# Reading an Interface: A Nanobody on a Nucleic Acid-Binding Protein

The surface in question is strongly acidic, with aromatic side chains set among the acids. Most of it is helical, with loops contributing at the edges. It belongs to a nucleic acid-binding protein from Planctomycetota, and the chain studied may be only one domain of it. The binder is a nanobody of 116 residues, numbered here sequentially along the chain, not by an antibody scheme.

Target sequence: MIFVDTWAWIGMADDTDQYHAAVIKQHRKLLKKNRRYVTTDAVLGELIDYLYDATAEPQARAFIRGLLGKANAGTLQLVHISPEYFQRAWQMRQKYHDKPDISFVDFTSMVVMQDLGIVDVFTGDAHFKKVNLGFRLFP

Starting design: EVQLVESGGGLVQAGGSLRLFCAASGFTISGLPMAWLRQAPGKRREWVALIKAGGSTYYADSVKDRFTISRDNAKNTVSLQMNSLKPEDTAIYFCARAFKENVTLWGQGTQVTVSS

Modelled complex:
């Protein structure tokens, strides 16, 4: 399984994004290796907010509906941030107070990854490296 | 179409001031972080200033207290006020749309030249 960060979803959804070509290339490689995607409702929340500002509304709507459809079909694992996940992310925020550039959503993603035993993350964002928890970034 | 267009660049004497403008079209900046980056001859692009959707600002140490980033969501524009300019500020300045610390869209750039 590989965790998919907001960075990767943006790159897939928005062809004006500078990383679009690189993200599509990595996505195709992961699909060829039958990698199952995992993401969270917190990540989707960030994605929804971004796409509704950065793309036309019908484009944003279609992409989000597609992801939710894949989640309902079981081809995308969508994890909800439970009260327990929230509390653990809050503890991480306090532990890494010296890294203000890491968002709370990133901490919720890290908590979910640890709980599920996932070390691979689809992101171009160095935040997952900064915590030294053994995460491996794709690409 | 979706684009960022910079203006206001030019030649200025050291110690002078210049105001750069960036107009966004094809999307709305109001919910998005916006930034200015620059590229001096022979150097890599570097972050100059970032403004979050909520108005919080961040600056490179080399420009702090001299440069001010601002946004006008009603006009869909971002600006960079540059005061106390130095020859080291000579660069092509790029407006950028961002997601967190990642540029998602670049402008074409505007030249700023600071003469001694």
């Amino acid at each position: 399984m590989i965790f998919v960060d907001t960075w990767a979803w943006i790159g897939m959804a928005d062809d004006t994004d500078q990383y679009h070509a690189a993200v599509i290339k990595q996505h195709r490689k992961l699909l060829k290796k039958n990698r199952r995607y995992v993401t969270t409702d917190a990540v989707l929340g960030e994605l929804i907010d971004y796409l509704y500002d950065a793309t036309a509304e019908p484009q944003a709507r279609a992409f989000i509906r597609g992801l939710l459809g894949k989640a309902n079909a079981g081809t995308l694992q969508l994890v909800h941030i439970s009260p327990e996940y929230f509390q653990r992310a809050w503890q991480m925020r306090q532990k890494y107070h010296d890294k203000p550039d890491i968002s709370f959503v990133d901490f919720t993603s890290m908590v979910v990854m640890q709980d599920l035993g996932i070390v691979d993350v689809f992101t171009g964002d160095a935040h997952f490296k900064k915590v030294n928890l053994g995460f491996r970034l794709f690409p | 179409e979706v684009q960022l267009v910079e203006s206001g660049g030019g030649l200025v004497q050291a110690g002078g001031s210049l105001r750069l403008f960036c107009a966004a079209s094809g999307f709305t900046i109001s919910g998005l972080p916006m930034a200015w980056l620059r590229q001096a001859p022979g150097k890599r692009r570097e972050w100059v200033a970032l403004i979050k959707a909520g108005g919080s600002t961040y600056y490179a140490d080399s420009v702090k207290d001299r440069f001010t980033i601002s946004r006008d969501n009603a006009k869909n524009t971002v600006s960079l006020q540059m005061n106390s300019l130095k020859p080291e500020d000579t660069a092509i300045y790029f407006c950028a749309r961002a997601f967190k610390e990642n540029v998602t869209l670049w402008g074409q750039g505007t030249q700023v030249t600071v003469s001694s």

Structures and outcomes alike are computed: every effect comes from a structure prediction model's score for the interface, and no experiment has confirmed any of them.

In the starting model, the third binding loop (CDR3) does most of the work. Binder Arg97 forms a salt bridge with target Asp14, and Lys100 forms salt bridges with Glu46 and Asp106. Phe99 packs on Thr6, Ile10 and Tyr50. The first loop (CDR1) adds Phe27 and Leu32, which lie against the target around Ala54. Each step below changes one binder residue in the best design so far. Try to predict each result before reading on.

## 1. Asn102 to Ala

Asn102 sits in CDR3 and packs on the target's Trp7. The substitution trims it to a methyl group. For the Asn102 to Ala variant, the predicted binding affinity declines, and the starting design remains the best so far. The model gives no reliable placement for the new side chain. A likely reason is size: alanine has little surface to offer a large aromatic neighbor.

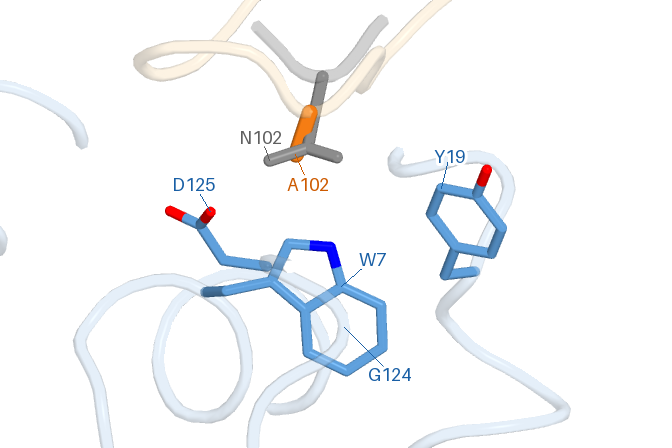
Asn102 to Ala, with the old side chain in gray, the new one in orange and target residues Trp7, Tyr19, Gly124 and Asp125 in blue. Throughout, dashed lines are the polar contacts of just the one model drawn; the text goes by what most predictions agree on, which may be fewer bonds.

## 2. Leu32 to Pro

Leu32, in CDR1, packs on target residues Tyr50, Asp53 and Ala54. Proline is also nonpolar, but it is more compact and its ring restricts the backbone. Binding to the target is what is examined for the Leu32 to Pro variant, and the predicted result is a loss relative to the best design so far, which stays in place. The new contacts cannot be read with confidence. Proline's smaller nonpolar surface may cover this patch less well.

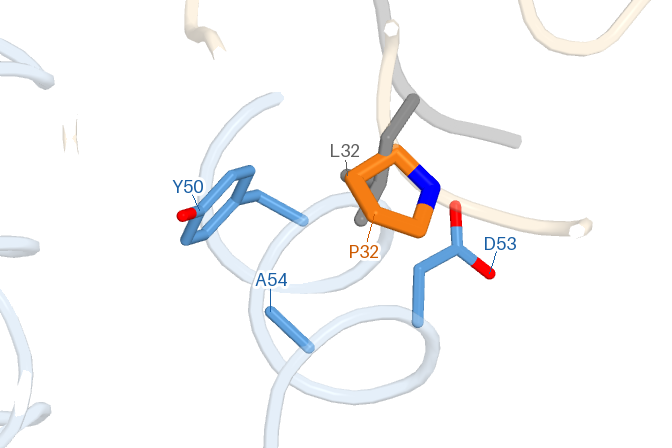
Leu32 to Pro, shown with target residues Tyr50, Asp53 and Ala54.

## 3. Val103 to Thr

Val103 is a CDR3 residue whose backbone hydrogen-bonds to the target's Gln18. Threonine is close to valine in size but carries a hydroxyl group. Applied to this binder, Val103 to Thr is predicted to be detrimental to binding the target, so the best design so far is unchanged. Where the threonine settles is uncertain. The size barely changes, so the added polarity is the more likely problem.

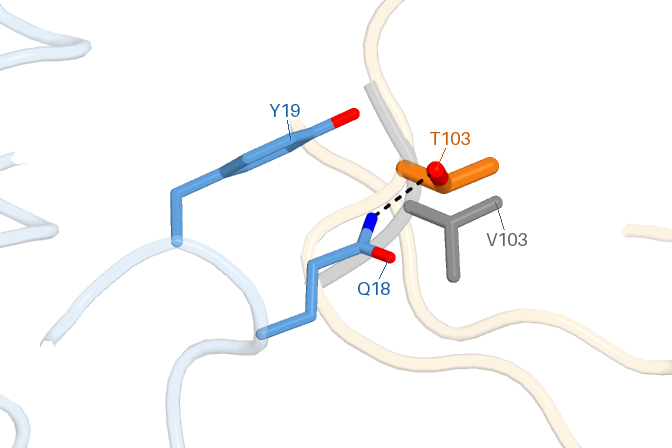
Val103 to Thr, shown with target residues Gln18 and Tyr19.

## 4. Glu101 to Gln

Glu101, in CDR3, lies close to the target's Asp101, and both are negatively charged. Glutamine keeps nearly the same shape and removes the charge, which on paper should ease the repulsion. Scored the Glu101 to Gln variant; predicted verdict: detrimental. The best design so far carries on without it. The variant's contacts are not resolved, and those of the original do not explain the loss.

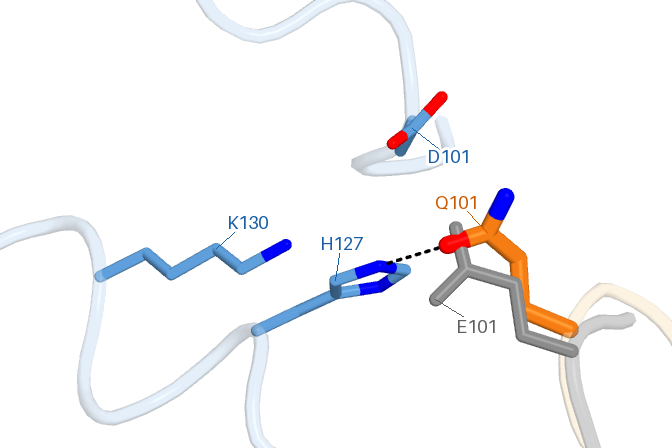
Glu101 to Gln, shown with target residues Asp101, His127 and Lys130.

## 5. Ala98 to Pro

Ala98 lies in CDR3 between Arg97 and Phe99, and makes only marginal contact with the target's Tyr50. Ala98 to Pro: a much worse binder, by prediction. The substitution is not kept. The model offers no dependable pose. With so little direct contact to lose, the damage may be indirect, since proline stiffens the backbone between two residues that both touch the target.

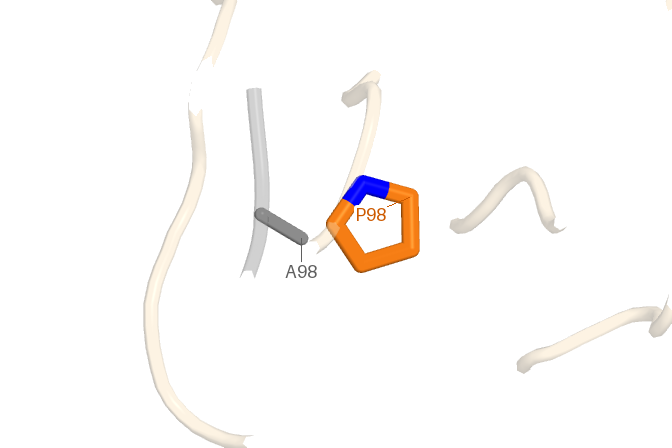
Ala98 to Pro, where no target residue is close enough to be drawn.

## 6. Asn102 to Phe

This step returns to Asn102, still resting on the target's Trp7, and replaces its small polar side chain with a large aromatic one. For the Asn102 to Phe variant, the predicted binding affinity improves, and this becomes the best design so far. Phe102 keeps the packing on Trp7 and extends it to Gly124 and Asp125. The broader nonpolar, aromatic surface probably suits Trp7 better.

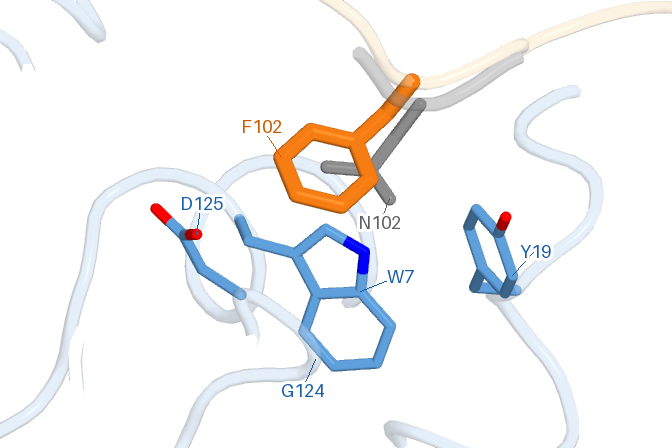
Asn102 to Phe, shown with target residues Trp7, Tyr19, Gly124 and Asp125.

## 7. Val103 to Phe

Val103 again, with its backbone hydrogen bond to the target's Gln18; this time the side chain becomes much larger and stays nonpolar. Binding to the target is what is examined for the Val103 to Phe variant, and the predicted result is approximate parity with the best design so far, which is retained. The backbone bond to Gln18 survives. Elsewhere, Arg97 gains a hydrogen bond to the backbone of target Ala54, while Thr104 stops packing on Tyr50 and Trp106 loses its hydrogen bond to Gln18. These gains and losses may roughly cancel.

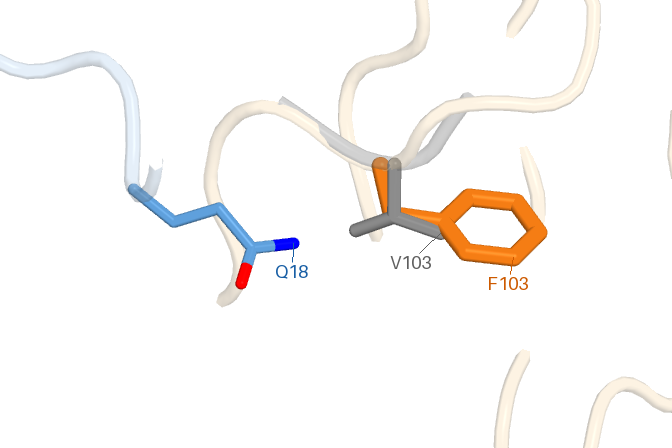
Val103 to Phe, shown with target residue Gln18.

## 8. Pro33 to Ser

Pro33 is in CDR1, next to Leu32, and has no lasting contact with the target. Serine is smaller and polar, and frees the backbone from proline's ring. Applied to this binder, Pro33 to Ser is predicted to be beneficial for binding the target. It is carried forward together with Phe102. Ser33 has no lasting contact with the target either, so the contacts do not explain the gain; any benefit is presumably indirect.

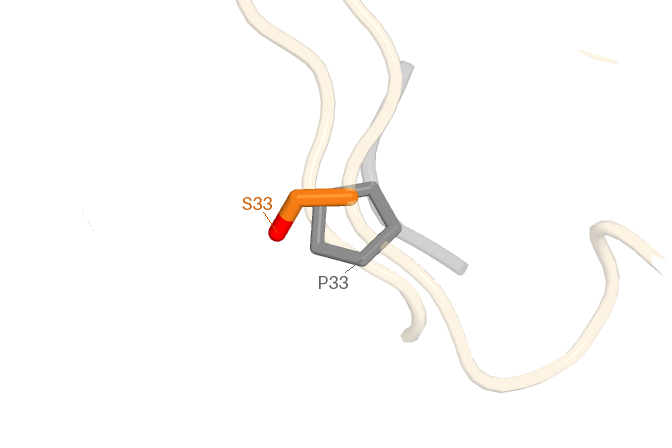
Pro33 to Ser, where no target residue is close enough to be drawn.

## 9. Phe27 to Leu

Phe27, near the start of CDR1, packs on the target's Ala54. Leucine remains nonpolar but gives up the aromatic ring. Scored the Phe27 to Leu variant; predicted verdict: strongly detrimental. The best design so far stands. Leu27 only grazes Asp53 and Ala54, and although Phe99 now also packs on Glu46, that does not make up the difference. The smaller side chain probably leaves this edge poorly covered.

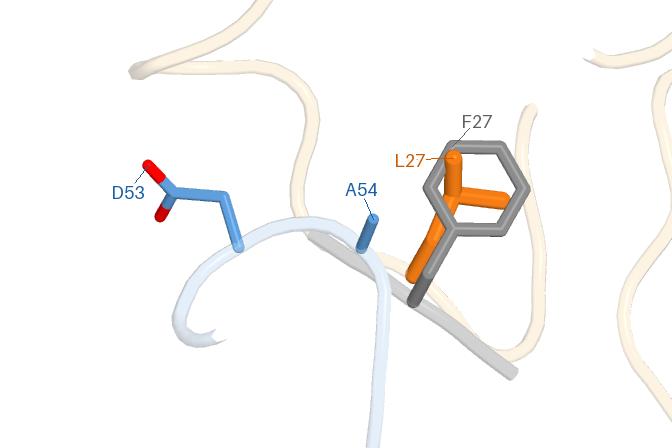
Phe27 to Leu, shown with target residues Asp53 and Ala54.

## 10. Phe27 to Pro

The same phenylalanine, packed on the target's Ala54, is now replaced by proline. Phe27 to Pro: a worse binder, by prediction, and the best design so far is kept. Pro27 does pack on Ala54 and Thr55, but the neighboring Thr28 loses its backbone-to-backbone hydrogen bond with target Asp53. That lost bond is a plausible cause, along with the missing aromatic ring.

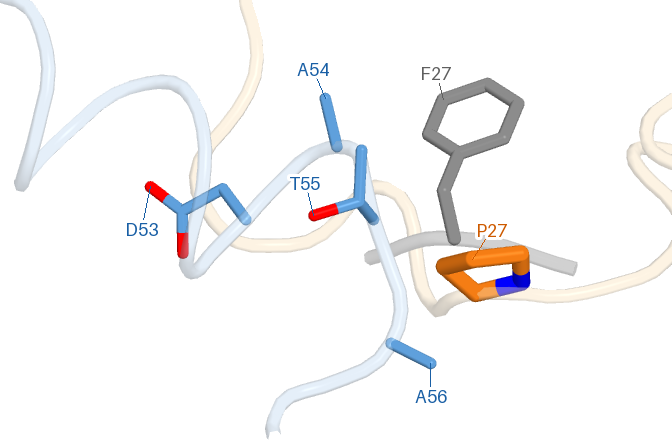
Phe27 to Pro, shown with target residues Asp53, Ala54, Thr55 and Ala56.

## 11. Phe102 to Met

In the best design so far, Phe102 packs on target residues Trp7, Tyr19, Gly124 and Asp125. Methionine is nonpolar and fairly long, but flexible and not aromatic. For the Phe102 to Met variant, the predicted binding affinity declines, and Phe102 stays. Met102 still packs on Trp7 and Asp125 but no longer on Tyr19 or Gly124. Glu101 also moves out of its close approach to the like-charged Asp125, yet this brings no net gain. The narrower coverage probably matters more.

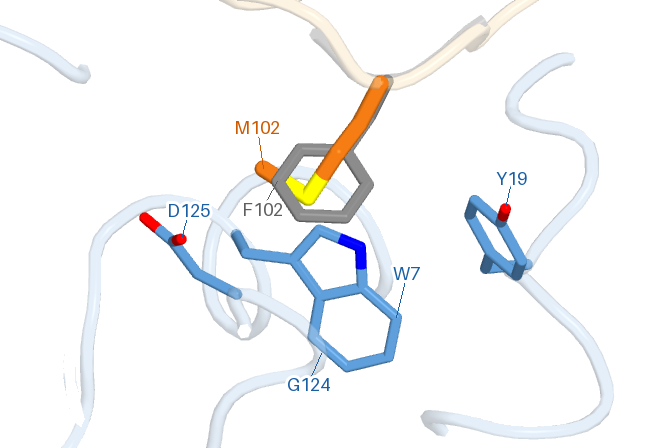
Phe102 to Met, shown with target residues Trp7, Tyr19, Gly124 and Asp125.

## 12. Arg97 to Trp

Arg97, at the start of CDR3, forms a salt bridge with the target's Asp14 and hydrogen bonds to Thr16 and Tyr50. Tryptophan is large and aromatic, but uncharged. Binding to the target is what is examined for the Arg97 to Trp variant, and the predicted result is a large loss relative to the best design so far, which is unchanged. No trustworthy new contacts emerge. Without a positive charge, tryptophan cannot replace the salt bridge to Asp14.

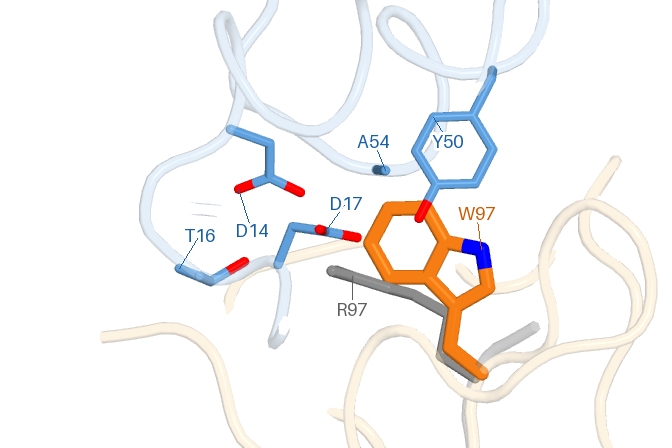
Arg97 to Trp, with the variant laid onto the earlier design's pose and target residues Asp14, Thr16, Asp17, Tyr50 and Ala54 drawn.

## 13. Phe99 to Thr

Phe99, in the middle of CDR3, packs on the target's Thr6, Ile10 and Tyr50. Threonine is much smaller and partly polar. Applied to this binder, Phe99 to Thr is predicted to be highly detrimental to binding the target, so Phe99 is retained. The model cannot place the variant confidently. The likely reason is the loss of a large nonpolar side chain from a largely nonpolar contact.

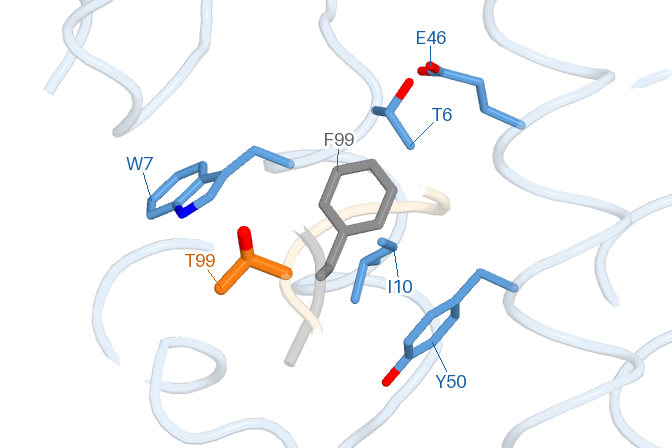
Phe99 to Thr, shown with target residues Thr6, Trp7, Ile10, Glu46 and Tyr50.

## 14. Arg97 to Tyr

Arg97 is tested again, with the same salt bridge to target Asp14 and hydrogen bonds to Thr16 and Tyr50 at stake. Tyrosine, unlike tryptophan, carries a hydroxyl group, but it too lacks a positive charge. Scored the Arg97 to Tyr variant; predicted verdict: strongly detrimental. The best design so far remains. Its contacts are again unresolved. Losing the charge opposite Asp14 is the simplest explanation, and it fits both replacements.

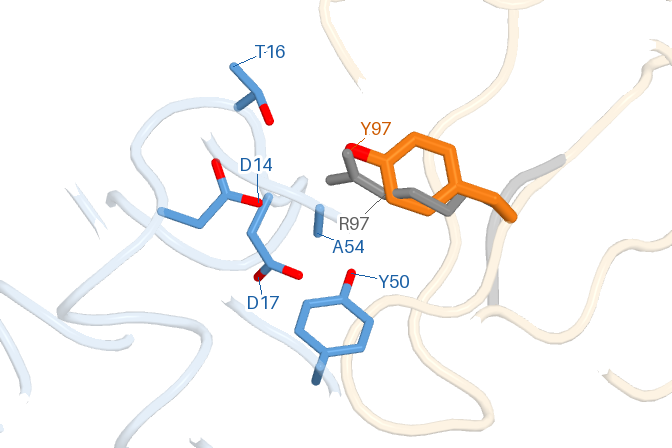
Arg97 to Tyr, with the variant laid onto the earlier design's pose and target residues Asp14, Thr16, Asp17, Tyr50 and Ala54 drawn.

## 15. Ala98 to Val

Ala98, which makes slight contact with the target's Tyr50, now becomes the bulkier, still nonpolar valine. Ala98 to Val: a better binder, by prediction, and the new best design so far, joining Phe102 and Ser33. Val98 touches Tyr50 no more than alanine did, and Trp106 loses its hydrogen bond to Gln18. The contacts therefore do not account for the improvement.

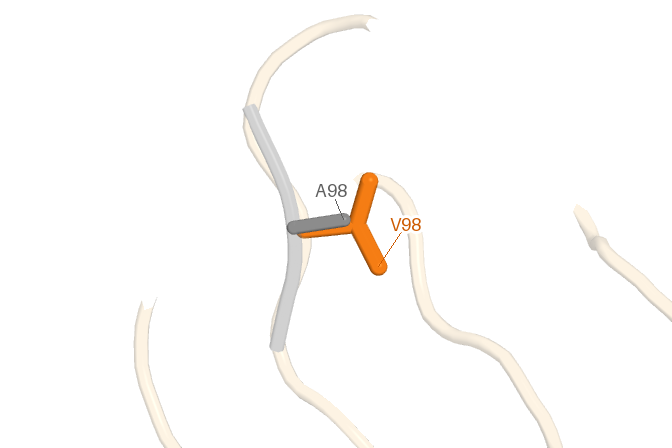
Ala98 to Val, where no target residue is close enough to be drawn.

## 16. Phe102 to Asn

This substitution restores the original asparagine at position 102, where Phe102 packs on the target's Trp7, Tyr19, Gly124 and Asp125, while keeping Ser33 and Val98. For the Phe102 to Asn variant, the predicted binding affinity declines, and the best design so far keeps its phenylalanine. Asn102 packs on Trp7 alone, consistent with a small polar side chain covering less of this patch.

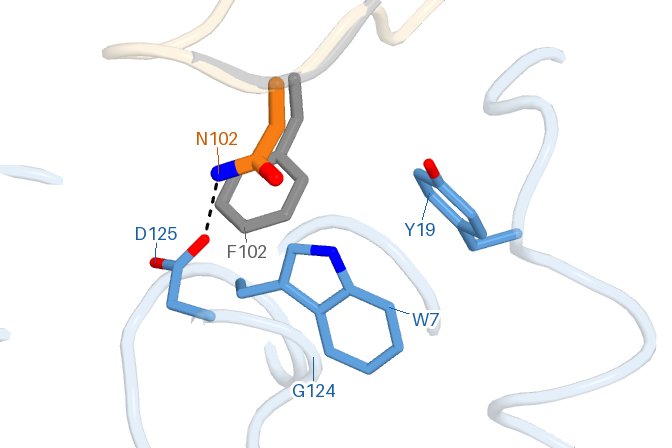
Phe102 to Asn, shown with target residues Trp7, Tyr19, Gly124 and Asp125.

## The best design overall

The best design overall is the one from step 15, which differs from the start by Asn102 to Phe, Pro33 to Ser and Ala98 to Val. Its predicted improvement over the starting design is large.

Final design: EVQLVESGGGLVQAGGSLRLFCAASGFTISGLSMAWLRQAPGKRREWVALIKAGGSTYYADSVKDRFTISRDNAKNTVSLQMNSLKPEDTAIYFCARVFKEFVTLWGQGTQVTVSS

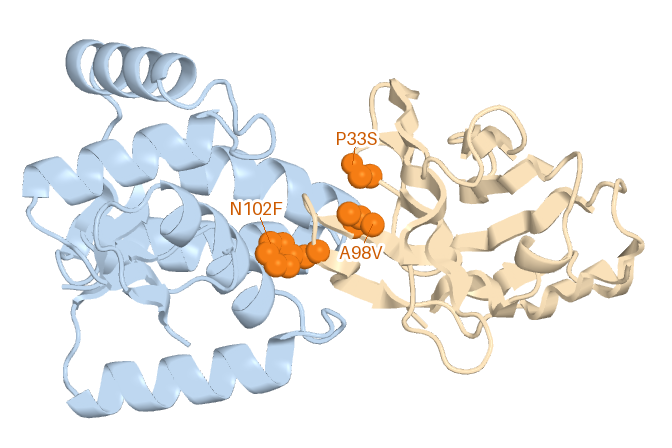
The whole final complex, with the target in pale blue, the binder in pale orange and the side chains that differ from the start as orange spheres.

## What this target wants from a binder

The predictions favor a CDR3 that combines positive charge with aromatic bulk. At position 97 they favor arginine, facing Asp14; the uncharged aromatics tried there cost a great deal. Lys100 appears to play a similar role toward Glu46 and Asp106, though no substitution tests it. Position 99 favors a large nonpolar side chain against Thr6, Ile10 and Tyr50, and a small, partly polar one is a poor trade.

Position 102 gives the clearest lesson. Phenylalanine, spread over Trp7, Tyr19, Gly124 and Asp125, is predicted to do better than asparagine or methionine, and alanine already falls short of asparagine. Position 103 tolerates a larger nonpolar side chain but not threonine, while its backbone bonds to Gln18.

In CDR1, position 27 favors phenylalanine over leucine or proline, and position 32 favors leucine over proline.

Some preferences come without a clear mechanism. Serine at 33 and valine at 98 are both predicted to help without new target contacts, and glutamate at 101 outperforms glutamine despite its acidic surroundings. Proline deserves caution: it loses at 27, 32 and 98, and replacing it at 33 helps. The predictions thus favor keeping the charged and aromatic anchors, filling the patch around Trp7, and testing residues beside the interface as well as those in it.